The surface this nanobody covers is a mostly helical face of a bacterial RidA family protein, where charged side chains lie among small and hydrophobic ones. Every structure and every effect on binding described here comes from computation, and none has been measured.

The target sequence is: MADKTSINPFNWHFADDQGVLVTAPSSWLFVSGQTAMSDDGEPQHPGDLRAQVELTLANVHRVLEAAGMTLSDVVQLNTHVTDVAAFQAGAGEVLDRAFAAASVSPPGVLSQVSALGHPDLLVEIDAIAVR

The starting nanobody is: QVQLVQSGGGLVQAGGSLRLSCAASVRNFSDFYMGWYRQAPGKQRELVADIWPLGLKLYADSGKGRFTISRDNAKNTVYLQMNRLKPEDTAVYYCHAYRRGENIEEAWGQGTQVTVSS

The two are predicted to dock like this:
Amino acid sequence: MADKTSINPFNWHFADDQGVLVTAPSSWLFVSGQTAMSDDGEPQHPGDLRAQVELTLANVHRVLEAAGMTLSDVVQLNTHVTDVAAFQAGAGEVLDRAFAAASVSPPGVLSQVSALGHPDLLVEIDAIAVR
Amino acid sequence: QVQLVQSGGGLVQAGGSLRLSCAASVRNFSDFYMGWYRQAPGKQRELVADIWPLGLKLYADSGKGRFTISRDNAKNTVYLQMNRLKPEDTAVYYCHAYRRGENIEEAWGQGTQVTVSS
């Protein structure tokens, strides 16, 4: 299993680490951008950013589990939203809760985009996990 | 106002099992993030397991593979099934409820002692 070291030479008081150093990984998983879609590819929870974040993360978690991994193996998490202010007003707590439960603080980006793959989609999350 | 009433717990030999229950007095139980935390003497309270409104279950490493969280929305109740218990699992276990609506709704249960003898 890989050794993972949180790297924080400074602290901006965000939830995520400034970096994570990975040493001697045996497996890499690159998680494609997940969204709030059902197994049939149908957008769910239109207009409900919090529910979309929860379902999106559940889809990330399913990909991790299929590879024999968990959220504690995530070393990078990128979040793309159509409305950063709405995300920071509360929906972002969903991610904070999940990674606090996993006892990791993966580095990554939060960005605002003009659109995602469907007009009802409000959030997309990709990840990198290692063992 | 959210009130949580816990039941279960007690003394068990190592290798045994216990099931903790937590009943909530709320209207929108299915919208709540429900969790189990524990606190051993001289230690900080730590998450054990979490179950979300849409059914995602998250576990801390200490109980992973041995503990199972579940909920019954018809009974406004969350459960923690604890199997293959170890002396290190000895702690007071707390049920936690959280919902962000117009205001934050948050509550803790009264605590349930779990003691695992070697």
């Amino acid at each position: 299993m890989a050794d993972k070291t949180s790297i924080n030479p400074f602290n901006w008081h965000f939830a995520d680490d400034q970096g994570v150093l990975v040493t001697a990984p045996s497996s890499w998983l690159f998680v494609s951008g997940q969204t709030a879609m059902s197994d049939d590819g149908e957008p769910q929870h239109p207009g409900d950013l919090r529910a979309q974040v929860e379902l999106t993360l559940a889809n990330v978690h399913r990909v991790l589990e299929a590879a024999g991994m968990t959220l504690s193996d995530v070393v990078q998490l990128n979040t793309h939203v159509t409305d950063v202010a709405a995300f920071q007003a509360g929906a972002g707590e969903v991610l904070d809760r999940a990674f606090a439960a996993a006892s990791v603080s993966p580095p990554g980006v939060l960005s605002q985009v003009s659109a995602l793959g469907h007009p009802d989609l409000l959030v997309e999350i990709d990840a990198i996990a290692v063992r | 106002q959210v009130q949580l009433v816990q039941s279960g717990g007690g003394l068990v030999q190592a290798g045994g099992s216990l099931r903790l229950s937590c009943a909530a007095s709320v209207r929108n139980f299915s919208d709540f993030y429900m969790g189990w935390y524990r606190q051993a003497p001289g230690k900080q309270r730590e998450l054990v397991a979490d179950i979300w409104p849409l059914g995602l279950k998250l576990y801390a490493d200490s109980g992973k593979g041995r503990f199972t969280i579940s909920r019954d929305n018809a009974k406004n109740t969350v459960y923690l099934q604890m199997n293959r218990l170890k002396p290190e699992d000895t702690a007071v276990y707390y049920c936690h409820a959280y919902r962000r609506g117009e205001n934050i709704e948050e509550a803790w249960g009264q605590g349930t002692q779990v003691t695992v003898s070697s």

Residues are numbered sequentially along each chain, not by an antibody scheme. Each round makes its changes to the current lead, initially the starting nanobody, and is judged against it.

The binder's Pro53, in CDR2, rests against the target's Glu54. Would Pro53Ser be an upgrade for binding? No, it is predicted to be a large downgrade, and the variant has no reliable modelled position on the target. Proline restricts the backbone, so a more flexible serine may let the loop lose a useful shape.

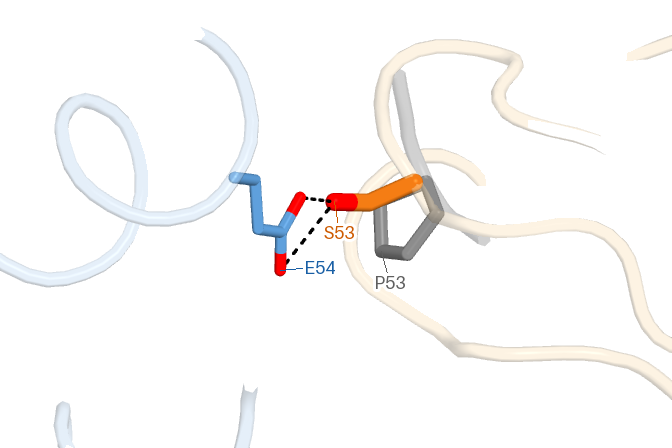
Pro53Ser beside the target's Glu54, with the old side chain in gray, the new one in orange and target residues in blue. The close-ups each come from a single predicted structure, whose polar contacts are dashed; the text goes by what most predictions agree on, which may be fewer bonds.

In the binder's CDR3, Tyr98 hydrogen-bonds to the target's Glu93. The binder's Arg100 packs against that glutamate and forms a salt bridge with it, while also touching the like-charged target Arg50. How does a variant with both Tyr98Pro and Arg100Lys fare? It fares far worse in the prediction, with no convincing bound arrangement. Proline cannot supply the hydrogen bond and lysine has a shorter reach than arginine, but the blame cannot be divided between them.

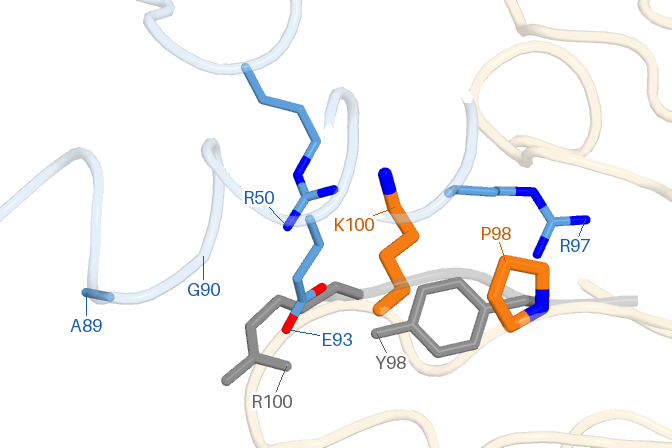
Tyr98Pro and Arg100Lys with the target's Arg50, Gly90, Glu93 and Arg97.

The binder's Leu54, in CDR2, lies against the target's His45, Ala51 and Glu54, with a backbone hydrogen bond to that glutamate. What happens to binding if Leu54Arg is introduced? Little change is expected. The arginine keeps touching Ala51 and Glu54 and forms a salt bridge with the latter, while the binder's Tyr33 also reaches Glu54. These gains may simply offset the lost His45 contact and backbone bond, and the lead keeps its leucine.

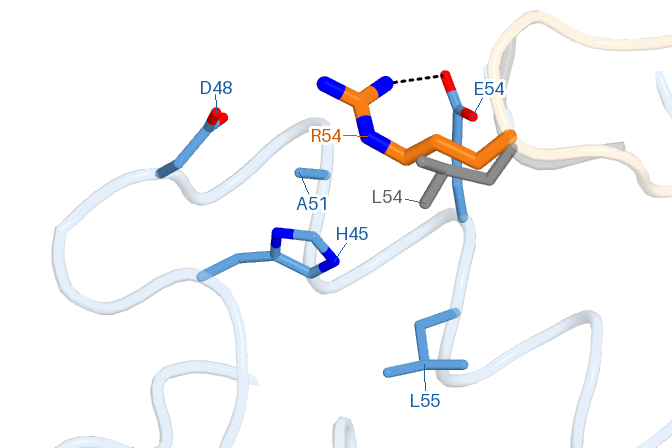
Leu54Arg among the target's His45, Ala51 and Glu54.

The binder's Tyr59, at the end of CDR2, only grazes the target's Ala101. Would Tyr59Phe make a stronger or weaker binder? Neither, since predicted binding is comparable. The phenylalanine makes no lasting contact with the target, which suggests that the hydroxyl matters little here. The change is not adopted.

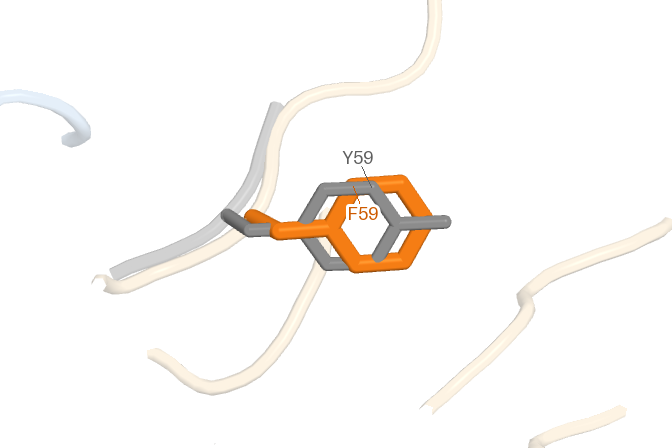
Tyr59Phe, with no target residue near enough to be drawn.

Suppose Leu54Gln and Tyr59Thr are made together, replacing the binder leucine that meets the target's His45, Ala51 and Glu54 and the tyrosine that brushes its Ala101. Is that an upgrade? No, the computed result is a large downgrade, with no dependable placement on the target. Glutamine may fit the leucine's site poorly, or the nanobody may need a ring at position 59 for its own structure. The pair cannot distinguish these possibilities.

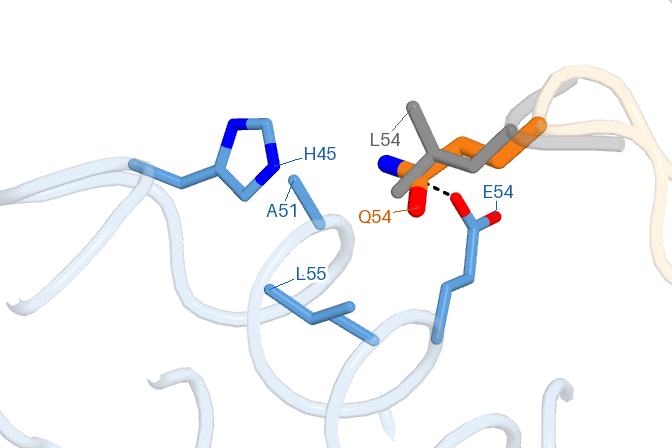
Leu54Gln near the target's His45, Ala51 and Glu54.

The binder's Tyr33, in CDR1, packs against the target's Arg97. How does Tyr33Leu compare with the current lead? It is predicted to fare far worse, and how it would sit on the target is uncertain. An aromatic ring offers a flat face to an arginine side chain, which leucine probably imitates poorly.

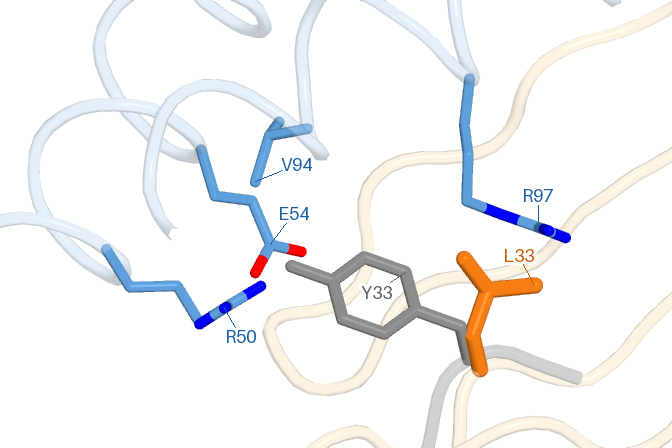
Tyr33Leu with the target's Arg97, Val94, Arg50 and Glu54.

The binder's Leu56, in CDR2, touches Ala58 and His61 on a target helix. What would Leu56Ile do to binding? It is expected to weaken it greatly, and no trustworthy complex emerges. The two residues have the same size and similar hydrophobicity, so shape is the likely cause. Isoleucine branches right beside the backbone, where it may crowd the loop or the helix.

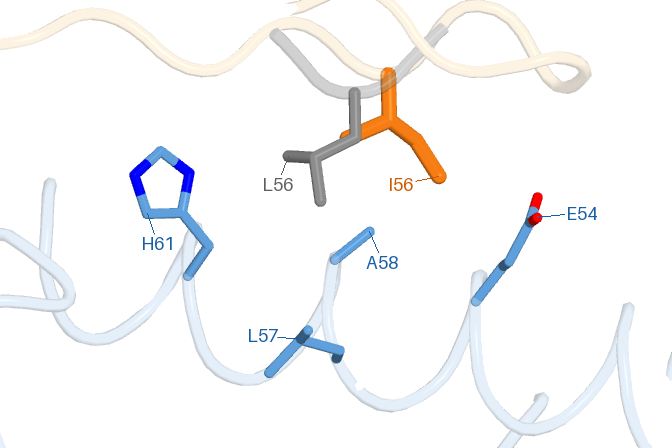
Leu56Ile facing the target's Glu54, Leu57, Ala58 and His61.

If the same binder leucine, against the target's Ala58 and His61, undergoes Leu56Met, is the result stronger or weaker? It is stronger, by prediction. Methionine keeps both neighbors and also reaches the target's Leu57, probably because its flexible, unbranched chain can follow the helix surface. Elsewhere, the binder's Arg100 no longer touches the target's Arg50, which may ease a charge repulsion. This variant becomes the current lead.

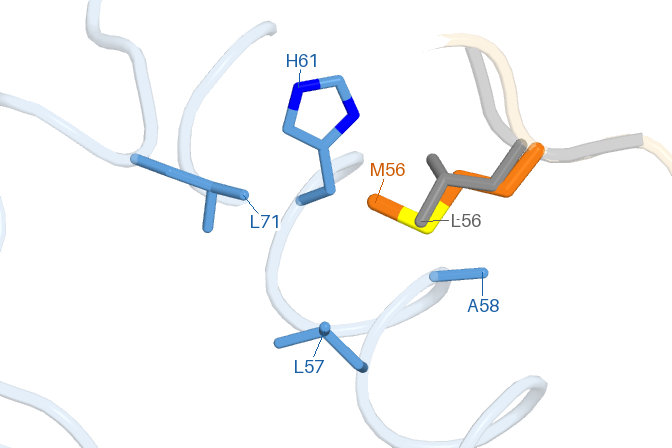
Leu56Met with the target's Leu57, Ala58, His61 and Leu71.

The binder's Asp50, in CDR2, forms a salt bridge with the target's Arg97. Would swapping in Asp50Tyr be an upgrade? No, it is a large predicted downgrade, and the binder finds no well-defined position. The change removes the arginine's negative partner and puts a bulky ring in a small residue's place, and either could be responsible.

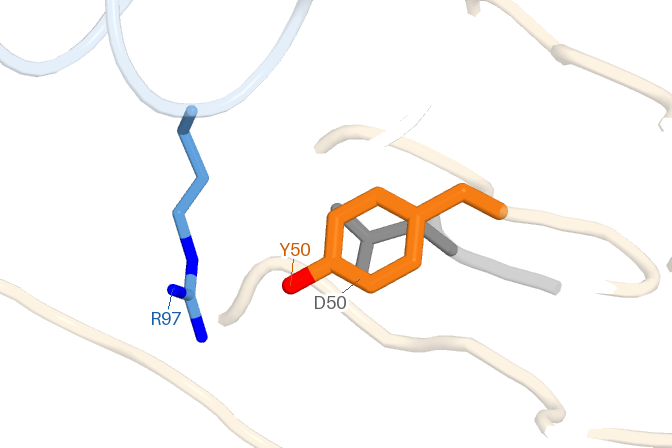
Asp50Tyr next to the target's Arg97.

The binder's Trp52, in CDR2, spreads across the target's Glu54, Leu57, Val94, Arg97 and Ala98. Its Arg100 now touches the target's Gly90 and Glu93, still forming a salt bridge with the latter. How does a variant with Trp52Tyr and Arg100Tyr fare? It fares better in the computed comparison and becomes the current lead.

Tyr52 packs against Glu54, Val94 and Arg97 and hydrogen-bonds to the backbone of Ala98, while Tyr100 lies against Glu93 and Arg97. The binder's Gly55 gains a backbone hydrogen bond to the target's Glu54, and its Leu58 settles against the target's His61 and Leu71. In exchange, the salt bridge to Glu93 goes, and the binder's Leu47, Met56 and Tyr98 lose contact with the target's Ala101, His61 and Glu93, respectively. The new hydrogen bonds and the extra ring beside Arg97 may outweigh these losses, though neither change can be credited alone.

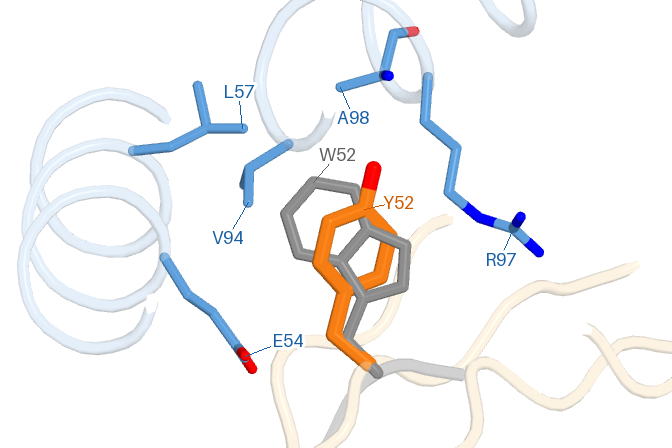
Trp52Tyr among the target's Glu54, Leu57, Val94, Arg97 and Ala98.

The binder's Tyr52 now sits against the target's Glu54, Val94 and Arg97 and bonds to the backbone of Ala98. What happens if Tyr52Asn is introduced? Predicted binding weakens greatly, and the bound arrangement becomes uncertain. Asparagine can form hydrogen bonds, but it is probably too short to reach that backbone or fill the space that tyrosine and tryptophan occupy.

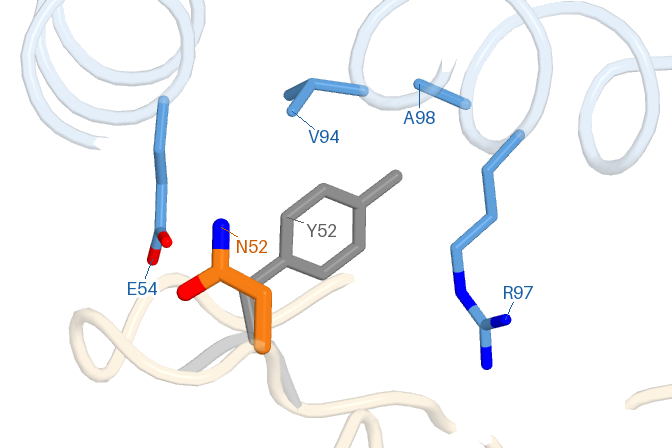
Tyr52Asn, laid onto the earlier design's pose, with the target's Glu54, Val94, Arg97 and Ala98.

In the current lead, the binder's Pro53 makes only glancing contact with the target's Glu54. Would Pro53Tyr give a stronger or weaker binder? The prediction is a much weaker one. Yet the tyrosine packs against the target's Arg50 and Ala51 and makes a backbone hydrogen bond to Glu54. The binder's Leu47 and Met56 also regain the target's Ala101 and His61, respectively, although its Leu58 loses His61. These contacts do not explain the drop. Taken with the serine result, it suggests that proline matters for the shape of the loop.

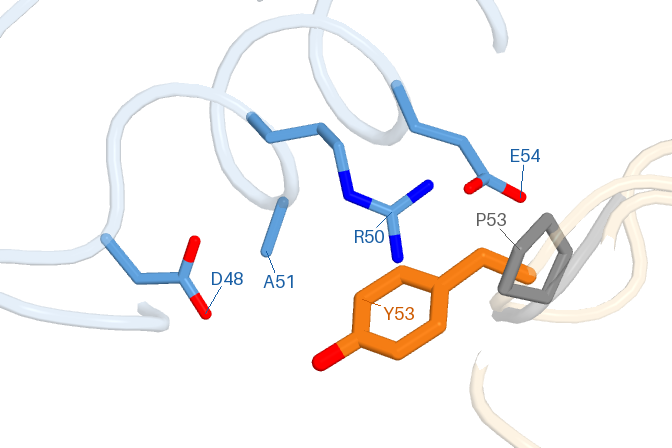
Pro53Tyr with the target's Asp48, Arg50, Ala51 and Glu54.

The binder's Leu54 still touches the target's His45, Ala51 and Glu54 and keeps its backbone bond to the glutamate. Is Leu54Lys an upgrade? No, it is modelled as a large downgrade, with no credible docking position. Arginine is tolerated here in the starting design, so positive charge alone is an unlikely explanation. Lysine may lack the compensating contacts of arginine's broad tip, or the newer lead may be less forgiving.

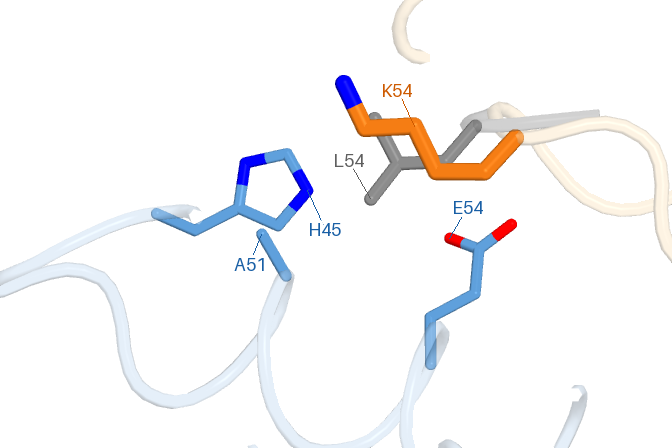
Leu54Lys near the target's His45, Ala51 and Glu54.

The binder's Tyr33 continues to rest on the target's Arg97. How does Tyr33Ser fare against the current lead? It is expected to fare far worse, and its placement on the target is unresolved. Serine retains a hydroxyl but has no ring and little reach, so it probably leaves that side of the arginine uncovered.

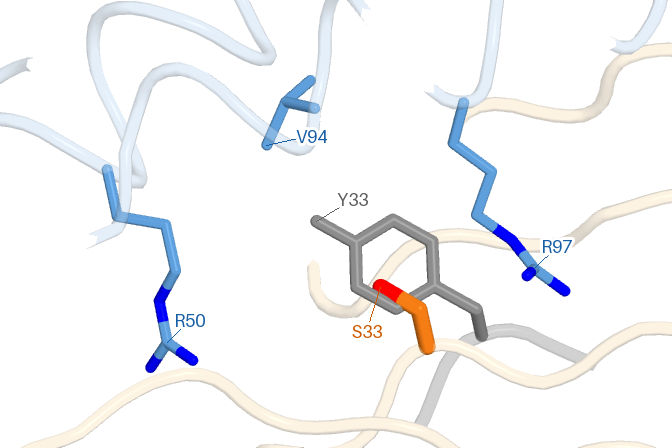
Tyr33Ser beside the target's Arg50, Val94 and Arg97.

Suppose Tyr33Leu is made again, this time in a lead where the binder's Tyr52 and Tyr100 join Tyr33 against the target's Arg97. What happens to binding? It is predicted to weaken. The leucine does touch Arg97, and the binder's Leu47, Tyr98 and Tyr100 pick up the target's Ala101, Arg97 and Val94, respectively. However, the binder's Tyr52 loses both its packing on Arg97 and its bond to the Ala98 backbone. The ring at position 33 may therefore help hold its neighbor in place as well as touching the target.

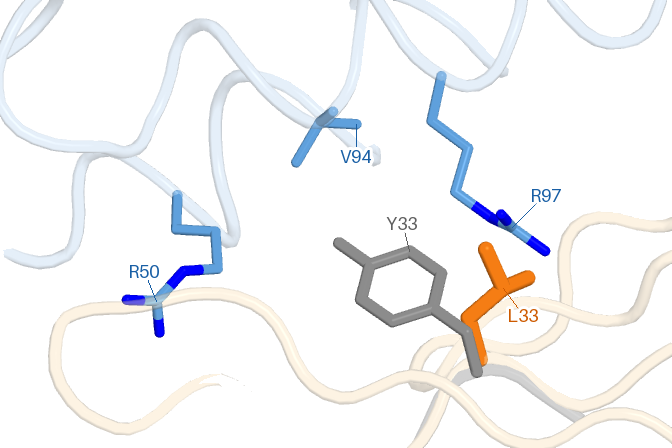
Tyr33Leu with the target's Arg50, Val94 and Arg97.

The binder's Met56 now contacts the target's Leu57 and Ala58. Would Met56Trp be stronger or weaker? Neither, as computed binding stays about level. Tryptophan touches the target's Glu54, Leu57, Ala58, His61, Leu71 and Ala98, hydrogen-bonds to His61 and makes a backbone bond to Glu54. The contacts alone do not explain why this brings no gain, though fitting so large a ring may carry a cost. Methionine stays.

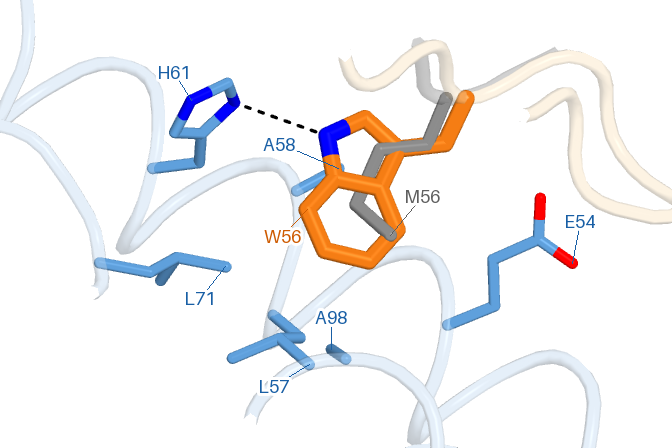
Met56Trp among the target's Glu54, Leu57, Ala58, His61, Leu71 and Ala98.

Suppose Met56Phe replaces that same binder methionine against the target's Leu57 and Ala58. Would that be an upgrade? Yes, it is a predicted upgrade, and it becomes the current lead. Phenylalanine packs along the target's Glu54, Leu57, Ala58 and His61 and makes a backbone hydrogen bond to Glu54. Its ring plausibly covers the helix better than methionine or leucine does, without tryptophan's bulk or isoleucine's branch beside the backbone.

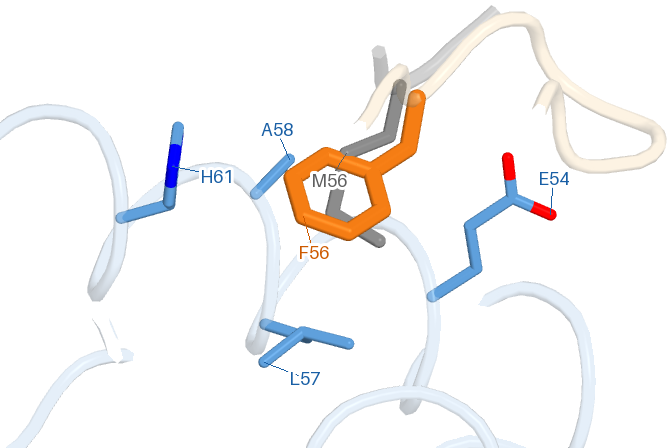
Met56Phe against the target's Glu54, Leu57, Ala58 and His61.

This lead is the best design overall. It differs from the start by Trp52Tyr, Leu56Phe (by way of methionine) and Arg100Tyr, and it is predicted to bind far better, with a confidently modelled interface.

Its sequence is: QVQLVQSGGGLVQAGGSLRLSCAASVRNFSDFYMGWYRQAPGKQRELVADIYPLGFKLYADSGKGRFTISRDNAKNTVYLQMNRLKPEDTAVYYCHAYRYGENIEEAWGQGTQVTVSS

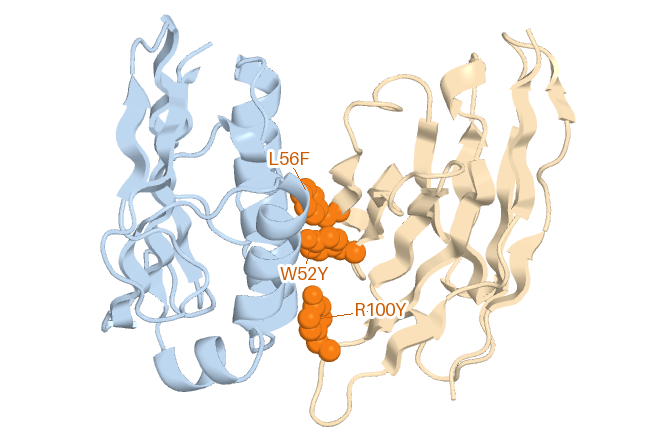
The whole final complex, with the target in pale blue, the binder in pale orange and the side chains that differ from the start as orange spheres.

On this target, the predictions favor a binder that surrounds Arg97 with a negative charge and aromatic rings, supplied here by Asp50, Tyr33, Tyr52 and Tyr100. The binder's Tyr52 also hydrogen-bonds to the target backbone at Val94 and Ala98, and its Tyr100 covers the target's Glu93, although these two tyrosines are supported as improvements only as a pair.

The other anchor is the target's Glu54, which takes backbone hydrogen bonds from the binder's Leu54, Gly55 and Phe56. The predictions favor keeping proline at binder position 53 and leucine at 54, where arginine is merely comparable in the starting design. Position 56 does best with a medium-sized hydrophobic ring against the target's Leu57, Ala58 and His61, while the binder's Leu58 covers the target's His61, Leu71 and Ala98 alongside it.

The computed results argue against leucine or serine at binder position 33, tyrosine at 50, asparagine at 52, serine or tyrosine at 53, lysine at 54 and isoleucine at 56. They also warn against choosing a side chain just because it touches more of the target, since the added contacts of Tyr53 and Trp56 bring no predicted benefit.